Substitutions in a minibinder against a Fusobacterium glycerol dehydratase reactivase subunit

The target is a glycerol dehydratase reactivase beta/small subunit family protein from Fusobacterium.

Target sequence: MDEFIGIHIHINKKIASNSVIKSIFWGIEEEGIPYKTYEIEEGNSDSLGYEASKISRLGVGIGVDDNYITLYYEKLNLGEALFKYKTLSKENILRSLGKNAARLIKGEPFTIPKD

Starting minibinder sequence: MLVEEMKELVKEMMEALEEGDNDKLIRIVVKLFRMSIEGFEDDEFSEEIEELVFVIFSYDRYSSQYYEDGDEEIDEYYKRAIDRKLKKILEMLQ

In silico complex, binder last:
């Protein structure tokens, strides 16, 4: 049904800030991997990221709510996010999650943000 | 406490590697990785864990791309590389 191949980003529709989403996009775009956003009625960042990773043909999903952003790989269980940061983190931290989602697909080493 | 928990996780990963349980390897290494960046402020240790995450995920990606047959030499290469890193990390936790 969904023939998109790339990173799935599941976003709770009630998210208050678009700047979080843009920071994530910037990180993915720097690495050159396609992504697609899906606005979801219900779910916290963990459930959203978990479900996204299961649906993604590449097994990589990002979940976003007002409190947290998460990165999931398809073999991780709910609550076992690879990365989980507060939504109110600095932009470079939010960007790193998007960058690392792409690097997971490419098989490249992660970049750990520093304060 | 934290170090003892990390040691147990490393030992569980060694068992999972011997059993060929890649799903368990993935889940445990992610837990260890989060512990290393959230609570264990040692840059050298964290770098080793990052490298471990990388090699385990690379092995999983390699395994997932072969639906019929894998190359035994490549499979053994990954298993040896992972085993060496697990032993090194266990020593660093002593």
């Amino acid at each position: 049904m969904d023939e998109f191949i790339g990173i799935h980003i599941h976003i709770n529709k009630k998210i208050a800030s678009n700047s979080v989403i843009k920071s994530i996009f910037w990180g993915i775009e720097e690495e050159g991997i396609p992504y697609k956003t899906y606005e979801i009625e219900e779910g916290n960042s963990d459930s959203l990221g978990y479900e996204a990773s299961k649906i993604s043909r590449l097994g990589v999903g990002i979940g976003v709510d007002d409190n947290y952003i998460t990165l999931y790989y398809e073999k991780l269980n709910l609550g076992e996010a690879l990365f989980k940061y507060k939504t109110l983190s600095k932009e470079n931290i939010l960007r790193s999650l998007g960058k690392n989602a792409a690097r997971l697909i490419k098989g490249e080493p992660f970049t750990i943000p520093k304060d | 406490m934290l170090v003892e928990e990390m040691k147990e996780l490393v030992k569980e990963m060694m068992e999972a590697l011997e059993e060929g349980d890649n799903d368990k390897l993935i889940r445990i290494v992610v837990k260890l990785f989060r512990m290393s960046i959230e609570g264990f402020e040692d840059d050298e240790f964290s770098e080793e864990i990052e490298e471990l995450v990388f090699v385990i995920f690379s092995y999983d990606r390699y395994s997932s791309q072969y639906y019929e047959d894998g190359d035994e030499e490549i499979d053994e290469y990954y298993k040896r590389a992972i085993d060496r890193k697990l032993k090194k990390i266990l020593e660093m936790l002593q």

All structures and effects here come from comparing computer predictions of the complex, and none is measured.

The first mutant changes R to N at position 61, in helix 3 of the binder. The starting design, which serves as the initial baseline, has no reliable placement on the target, so no contacts can be assigned to R61. The mutant ranks worse and is dropped. Its placement is also uncertain, which leaves no structural explanation for the cost of a shorter, uncharged side chain.

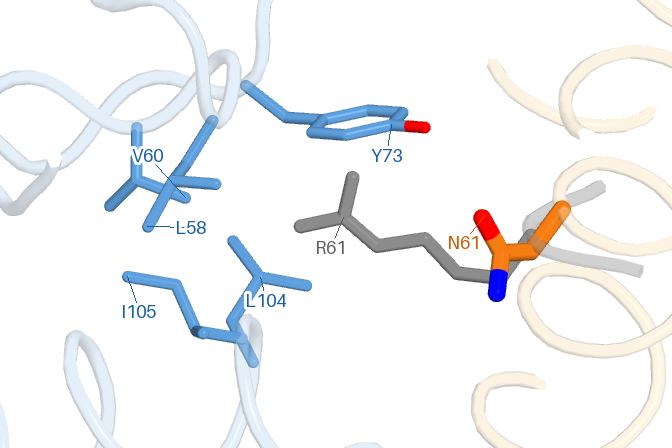
R to N at binder position 61, with the old side chain gray, the new one orange, and target residues including Y73, L104 and I105 blue. These views use one predicted model apiece and draw its polar contacts as dashes; the text goes by what most predictions agree on, which may be fewer bonds.

Also in helix 3, the next substitution is F to E at position 57, where the contacts are likewise unknown. Predicted affinity is lower, and F57 stays. The mutant has no dependable pose either, so it is only a guess that a carboxylate replaces useful hydrophobic surface.

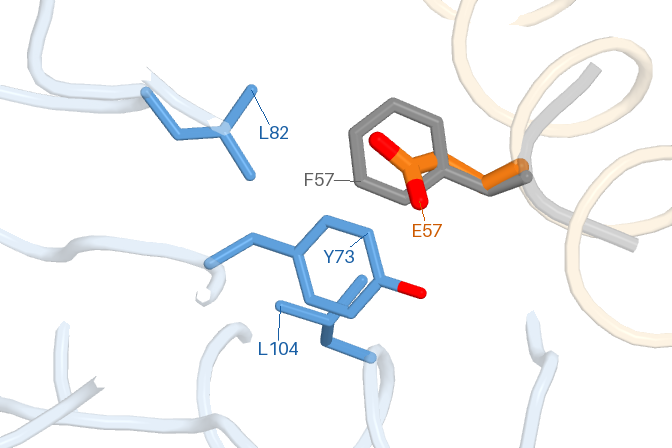
F to E at binder position 57, with target Y73, L82 and L104.

In helix 2, a mutant changes D to G at position 23, another residue without assignable contacts. The calculation strongly favors it, and it becomes the baseline. The binder now adopts a well-defined pose, with G23 just grazing target K75. So light a contact does not explain the gain, particularly as aspartate might have attracted that lysine. Removing the side chain may let helix 2 settle against the target.

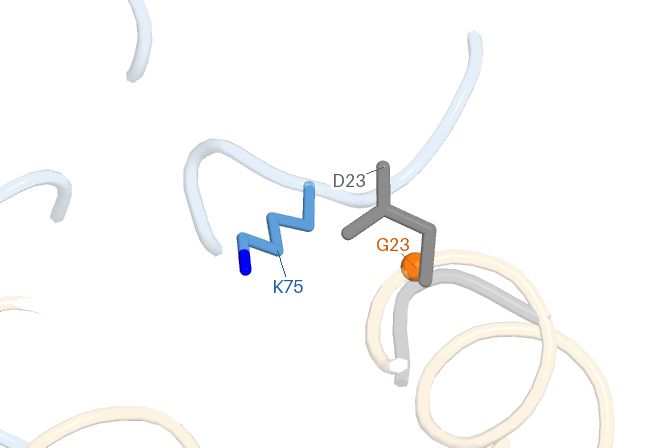
D to G at binder position 23, with target K75.

On this baseline, binder D60 in helix 3 hydrogen bonds to target Y73 and lies against target K75, forming a salt bridge. Changing D to S at position 60 is predicted to destabilize the complex greatly, so D60 is kept. The mutant no longer docks reliably, probably because serine lacks both the charge to pair with the lysine and the reach of aspartate.

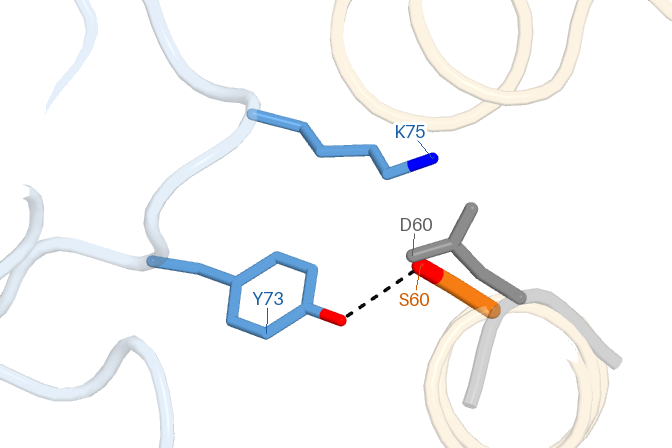
D to S at binder position 60, with target Y73 and K75.

Two helix 3 substitutions come together: E to R at position 50 and F to Y at position 57. Binder E50 brushes target I112, while F57 rests on target Y73 and L104. The pair ranks far worse and is discarded. No clear pose remains. Burying a hydroxyl in a hydrophobic contact could be costly, but the charge reversal at position 50 could also be responsible.

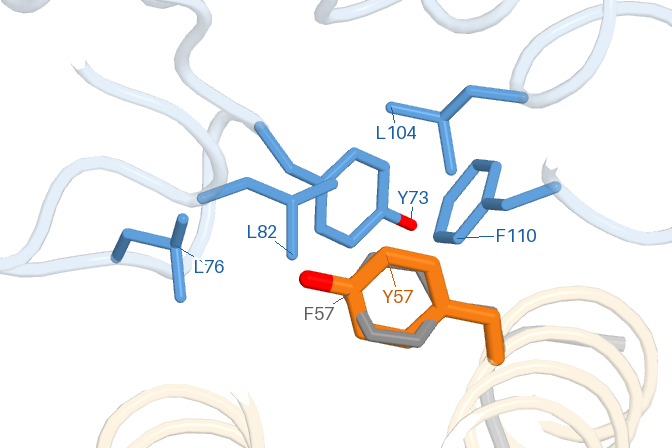
F to Y at binder position 57, with target Y73, L76, L82, L104 and F110.

The next mutant combines G to M at position 23 with R to Y at position 34, both in helix 2. G23 has only its light contact with target K75, and R34 hydrogen bonds to the backbone of target A81. The combination is predicted to be very damaging, and the baseline stands. The binder loses its defined placement. A side chain at position 23 may again obstruct docking, though its effect cannot be separated from that of the tyrosine.

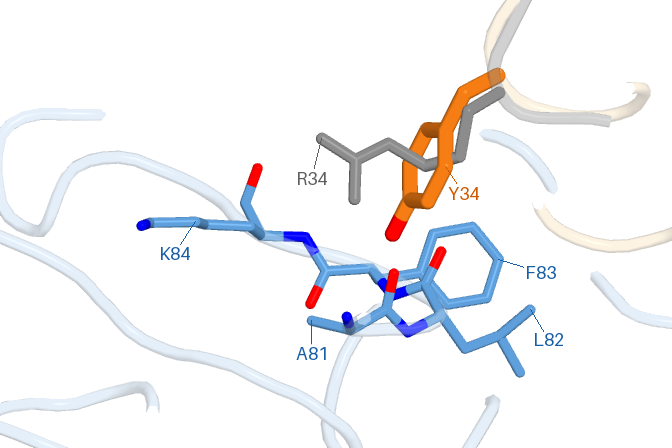
R to Y at binder position 34, overlaid on the earlier design's pose, with target A81, L82, F83 and K84.

Another pairs F to I at position 33, in helix 2, with D to M at position 43, in helix 3. Binder F33 sits against target L82, F83 and I112, whereas D43 has no consistent target contact. Predicted affinity is much lower, and neither substitution is kept. With no trustworthy pose to inspect, the likelier cause is that isoleucine cannot cover the hydrophobic patch as the ring does, although an effect from position 43 is possible.

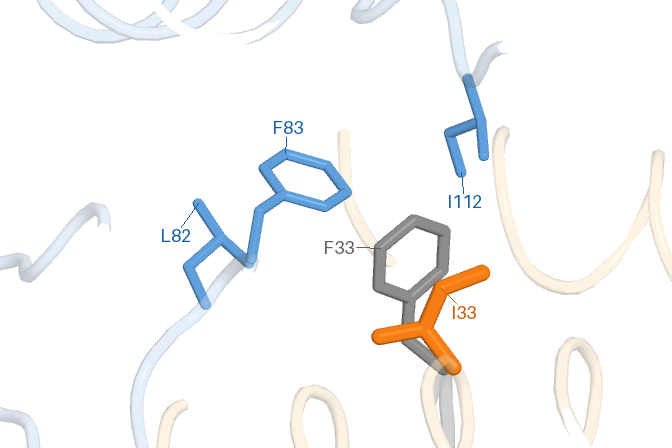
F to I at binder position 33, with target L82, F83 and I112.

A single substitution, R to H at position 34, replaces the arginine that bonds to the backbone of target A81. It is predicted to stabilize the complex and joins G23 in the baseline. H34 hydrogen bonds to the backbone of both A81 and L82 of the target, and binder R61 gains a contact with target L104. The compact, less flexible histidine seems to match this stretch of backbone better than arginine does.

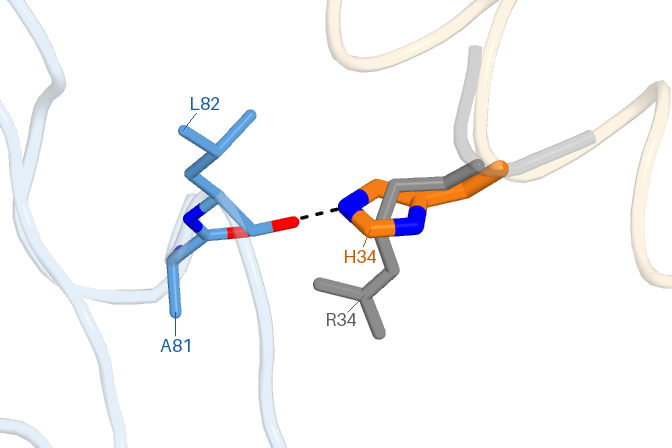
R to H at binder position 34, with target A81 and L82.

In helix 1, E to K at position 19 reverses the charge of a residue with no regular partner on the target. The ranking is about the same, and the baseline keeps E19. Lysine finds no partner either, suggesting that this site is too far from the interface for its charge to matter.

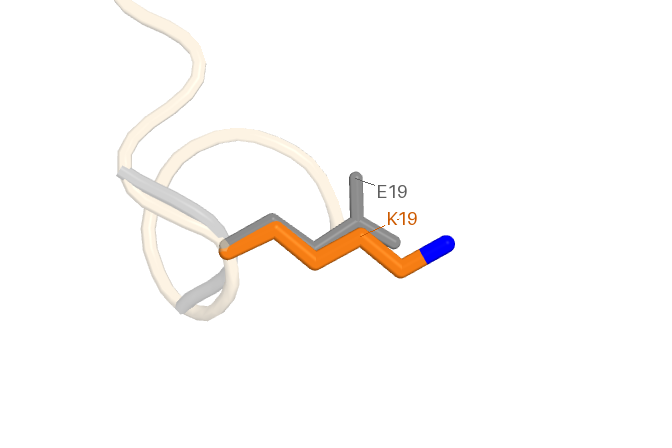
E to K at binder position 19, with no target residue near enough to draw.

M to L at position 35 alters a helix 2 residue that makes no lasting contact with the target. The substitution is predicted to be tolerated, without a gain, and is not carried forward. L35 also stays out of the interface, where one hydrophobic side chain presumably serves as well as the other.

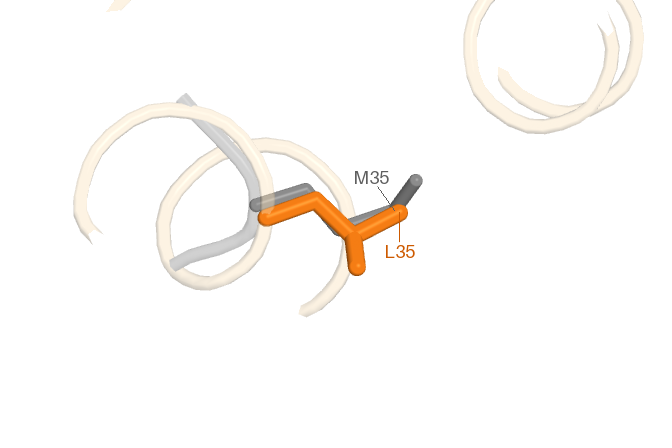
M to L at binder position 35, with no target residue within drawing range.

Binder I26, in helix 2, presses against target Y73 and L76. The mutant with I to A at position 26 is strongly disfavored by the calculation, so isoleucine remains. A26 only skims target K75 and L76. Binder R27 gains a hydrogen bond to the backbone of target K75 but loses its packing against E80, and binder R61 loses a hydrogen bond to the backbone of target L58. A methyl group is probably too small to fill this site, and the interface appears to shift in response.

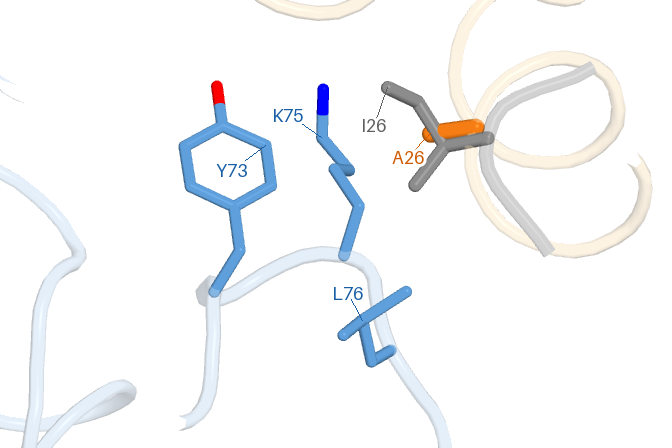
I to A at binder position 26, with target Y73, K75 and L76.

The neighboring binder residue, R27, lies along target L76 and E80. With R to H at position 27, predicted affinity is far lower, and the baseline is unchanged. The mutant cannot be placed with confidence. Histidine probably cannot replace a long side chain that both covers the leucine and brings positive charge near the glutamate.

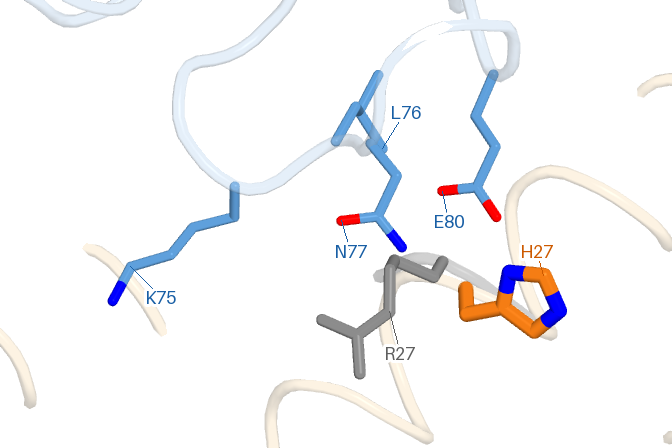
R to H at binder position 27, with target K75, L76, N77 and E80.

The next mutant carries S to M at position 36, in helix 2, and F to L at position 54, in helix 3. S36 has no persistent target contact, and F54 leans on target E108 and P109. The pair is predicted to be advantageous, and both enter the baseline. L54 keeps the same partners, while M36 just reaches target I112. Binder I37 now packs against I112 too, and binder R61 moves from target L104 to I105. Better coverage around I112 may explain the gain, but neither substitution can be credited alone.

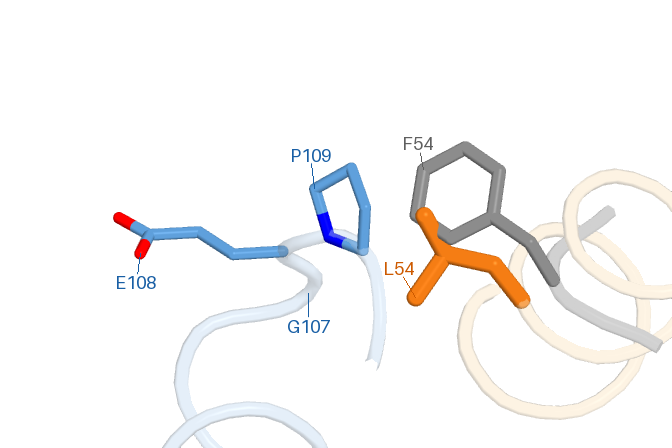
F to L at binder position 54, with target G107, E108 and P109.

V to F at position 53 enlarges a helix 3 residue that contacts target F110. This mutant ranks worse and is set aside. F53 reaches target L82 and L104 as well as F110, and binder H34 gains packing against L82. However, binder I37 loses target I112, and binder R61 loses target Y73. The ring may act as a wedge, adding local contacts while lifting other parts of the binder away.

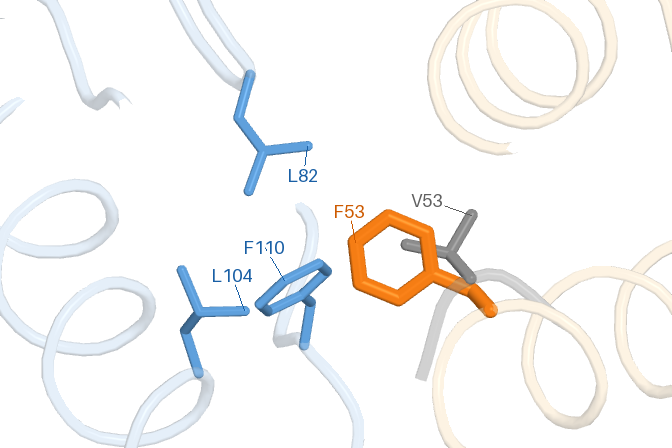
V to F at binder position 53, with target L82, L104 and F110.

I to D at position 26 is then combined with D to R at position 60. In the baseline, I26 contacts target Y73, K75 and L76. D60 has its hydrogen bond to target Y73 and salt bridge to K75, but also lies near the like charge of target E74. The mutant is predicted to be severely damaging and is not kept. It has no settled pose. Any relief of repulsion from E74 is probably outweighed by placing a positive charge beside K75, by putting a carboxylate in a hydrophobic site, or by both.

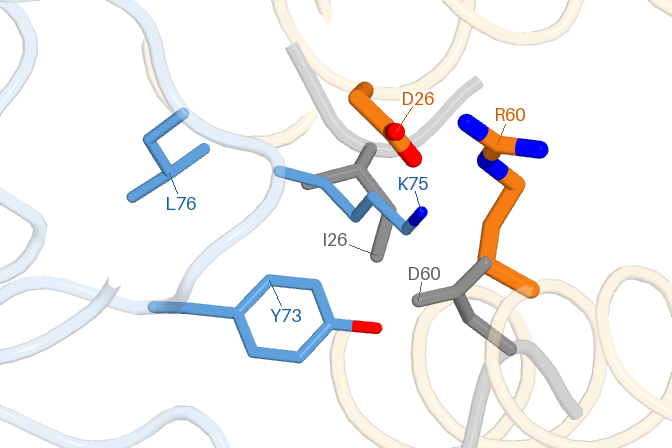
D to R at binder position 60 and I to D at position 26, with target Y73, K75 and L76.

Another mutant joins M to F at position 14, in helix 1, with V to T at position 30, in helix 2. M14 has no stable contact with the target, while V30 sits on target L76 and L82. Predicted affinity is essentially unchanged, and the baseline stays. F14 remains outside the interface, and T30 meets the same leucines, probably because threonine has nearly the shape of valine.

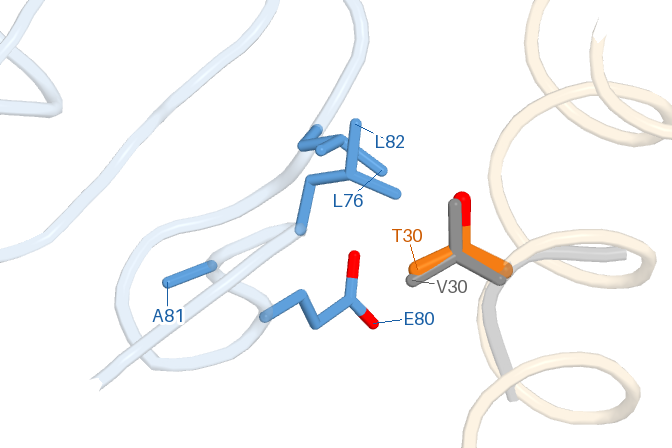
V to T at binder position 30 in the double mutant, with target L76, E80, A81 and L82.

V to T at position 30 is next made alone, again replacing the valine on target L76 and L82. It is predicted to be tolerated but brings no advantage, so V30 is retained. T30 preserves both contacts, suggesting that a small branched side chain suffices even with a hydroxyl. Comparison with the previous mutant implies that the substitution at position 14 is also close to neutral.

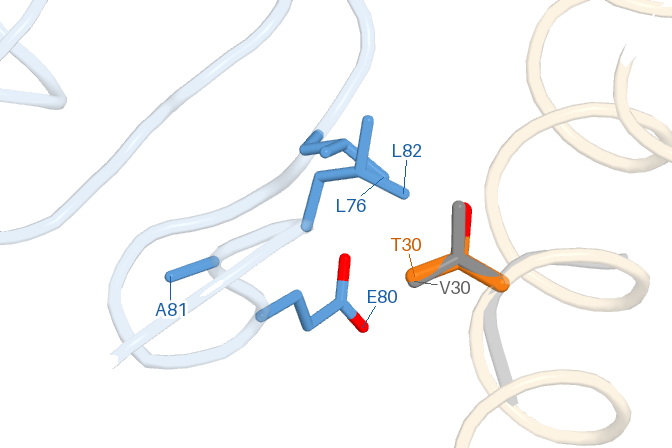
V to T at binder position 30 alone, with target L76, E80, A81 and L82.

H to Y at position 34 is paired with S to Q at position 58, in helix 3. H34 bonds to the backbone of target A81 and L82, and S58 lightly touches target G107. The calculation heavily disfavors the pair, and both are dropped. Q58 packs against G107 and hydrogen bonds to its backbone. Y34 packs against L82 and keeps that backbone bond but loses the one to A81. Binder I26, F33 and I37 also lose contact with target K75, L82 and I112, respectively. One or both larger side chains may push helix 2 out of position.

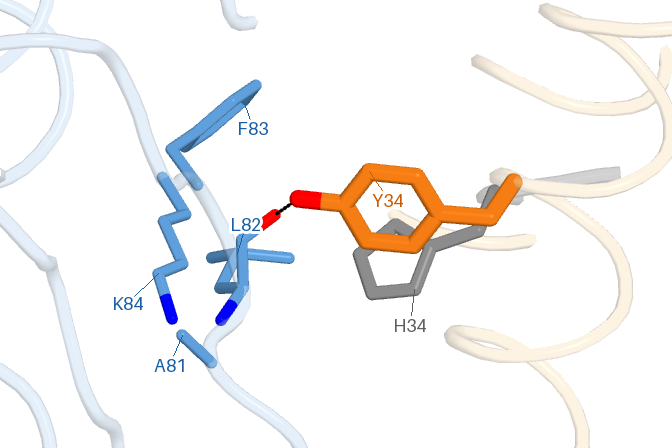
H to Y at binder position 34, with target A81, L82, F83 and K84.

R to F at position 61 replaces an arginine that lies across target Y73 and I105. The substitution is predicted to destabilize the complex, and R61 stays. F61 makes only glancing contact with target L58, Y73 and I105. Since asparagine also ranks worse here, albeit in the starting design, the site may need the length, flexibility or charge of arginine.

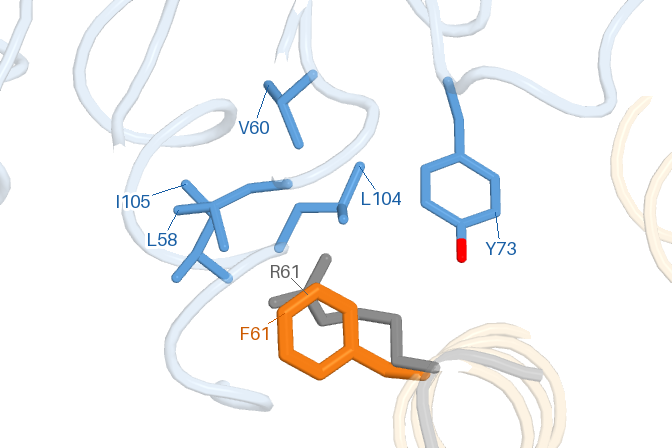
R to F at binder position 61, with target L58, V60, Y73, L104 and I105.

The best design overall carries D to G at position 23, R to H at position 34, S to M at position 36 and F to L at position 54. It ranks far better than the starting design and has a confidently predicted interface.

Its sequence is: MLVEEMKELVKEMMEALEEGDNGKLIRIVVKLFHMMIEGFEDDEFSEEIEELVLVIFSYDRYSSQYYEDGDEEIDEYYKRAIDRKLKKILEMLQ

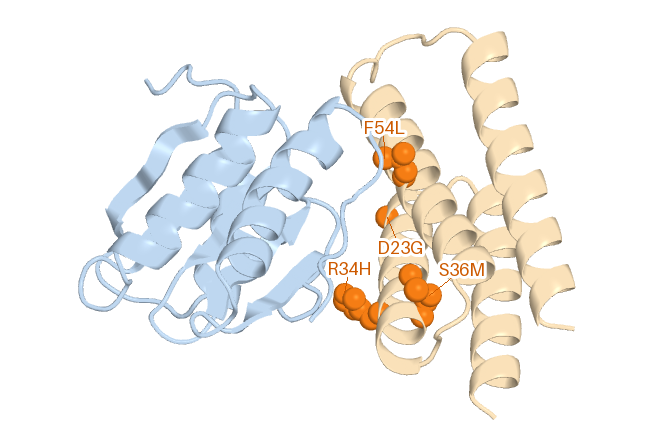
The whole final complex, with the target pale blue, the binder pale orange and the side chains that differ from the start as orange spheres.

The predictions favor a binder that lays a closely fitted, largely hydrophobic face of helices 2 and 3 against this target. On helix 2, they favor a substantial aliphatic residue at position 26 against target Y73, K75 and L76, and arginine at 27 along target L76 and E80. Position 30 accepts either valine or threonine, and histidine at 34 suits the backbone of target A81 and L82. Glycine is the best of the residues tried at 23. An aromatic ring at 33 appears to suit target L82, F83 and I112, although that evidence comes from a double mutant.

On helix 3, the predictions favor phenylalanine at 57 against target Y73 and L104, aspartate at 60 to pair with target Y73 and K75, arginine at 61 across target Y73 and I105, and a compact valine at 53 against target F110. Binder L54, on target E108 and P109, is favored together with M36. Binder I37 and E50 complete the interface at target I112, though neither is tested alone, while the substitutions at 14, 19 and 35 matter little.

The changes to avoid, by these predictions, are shrinking binder I26, removing the negative charge at 60 or adding one at 57, and giving up the arginines at 27 and 61. Extra bulk is disfavored at 53 and is suspect at 23, 34 and 58, since new local contacts can come at the expense of the fit elsewhere.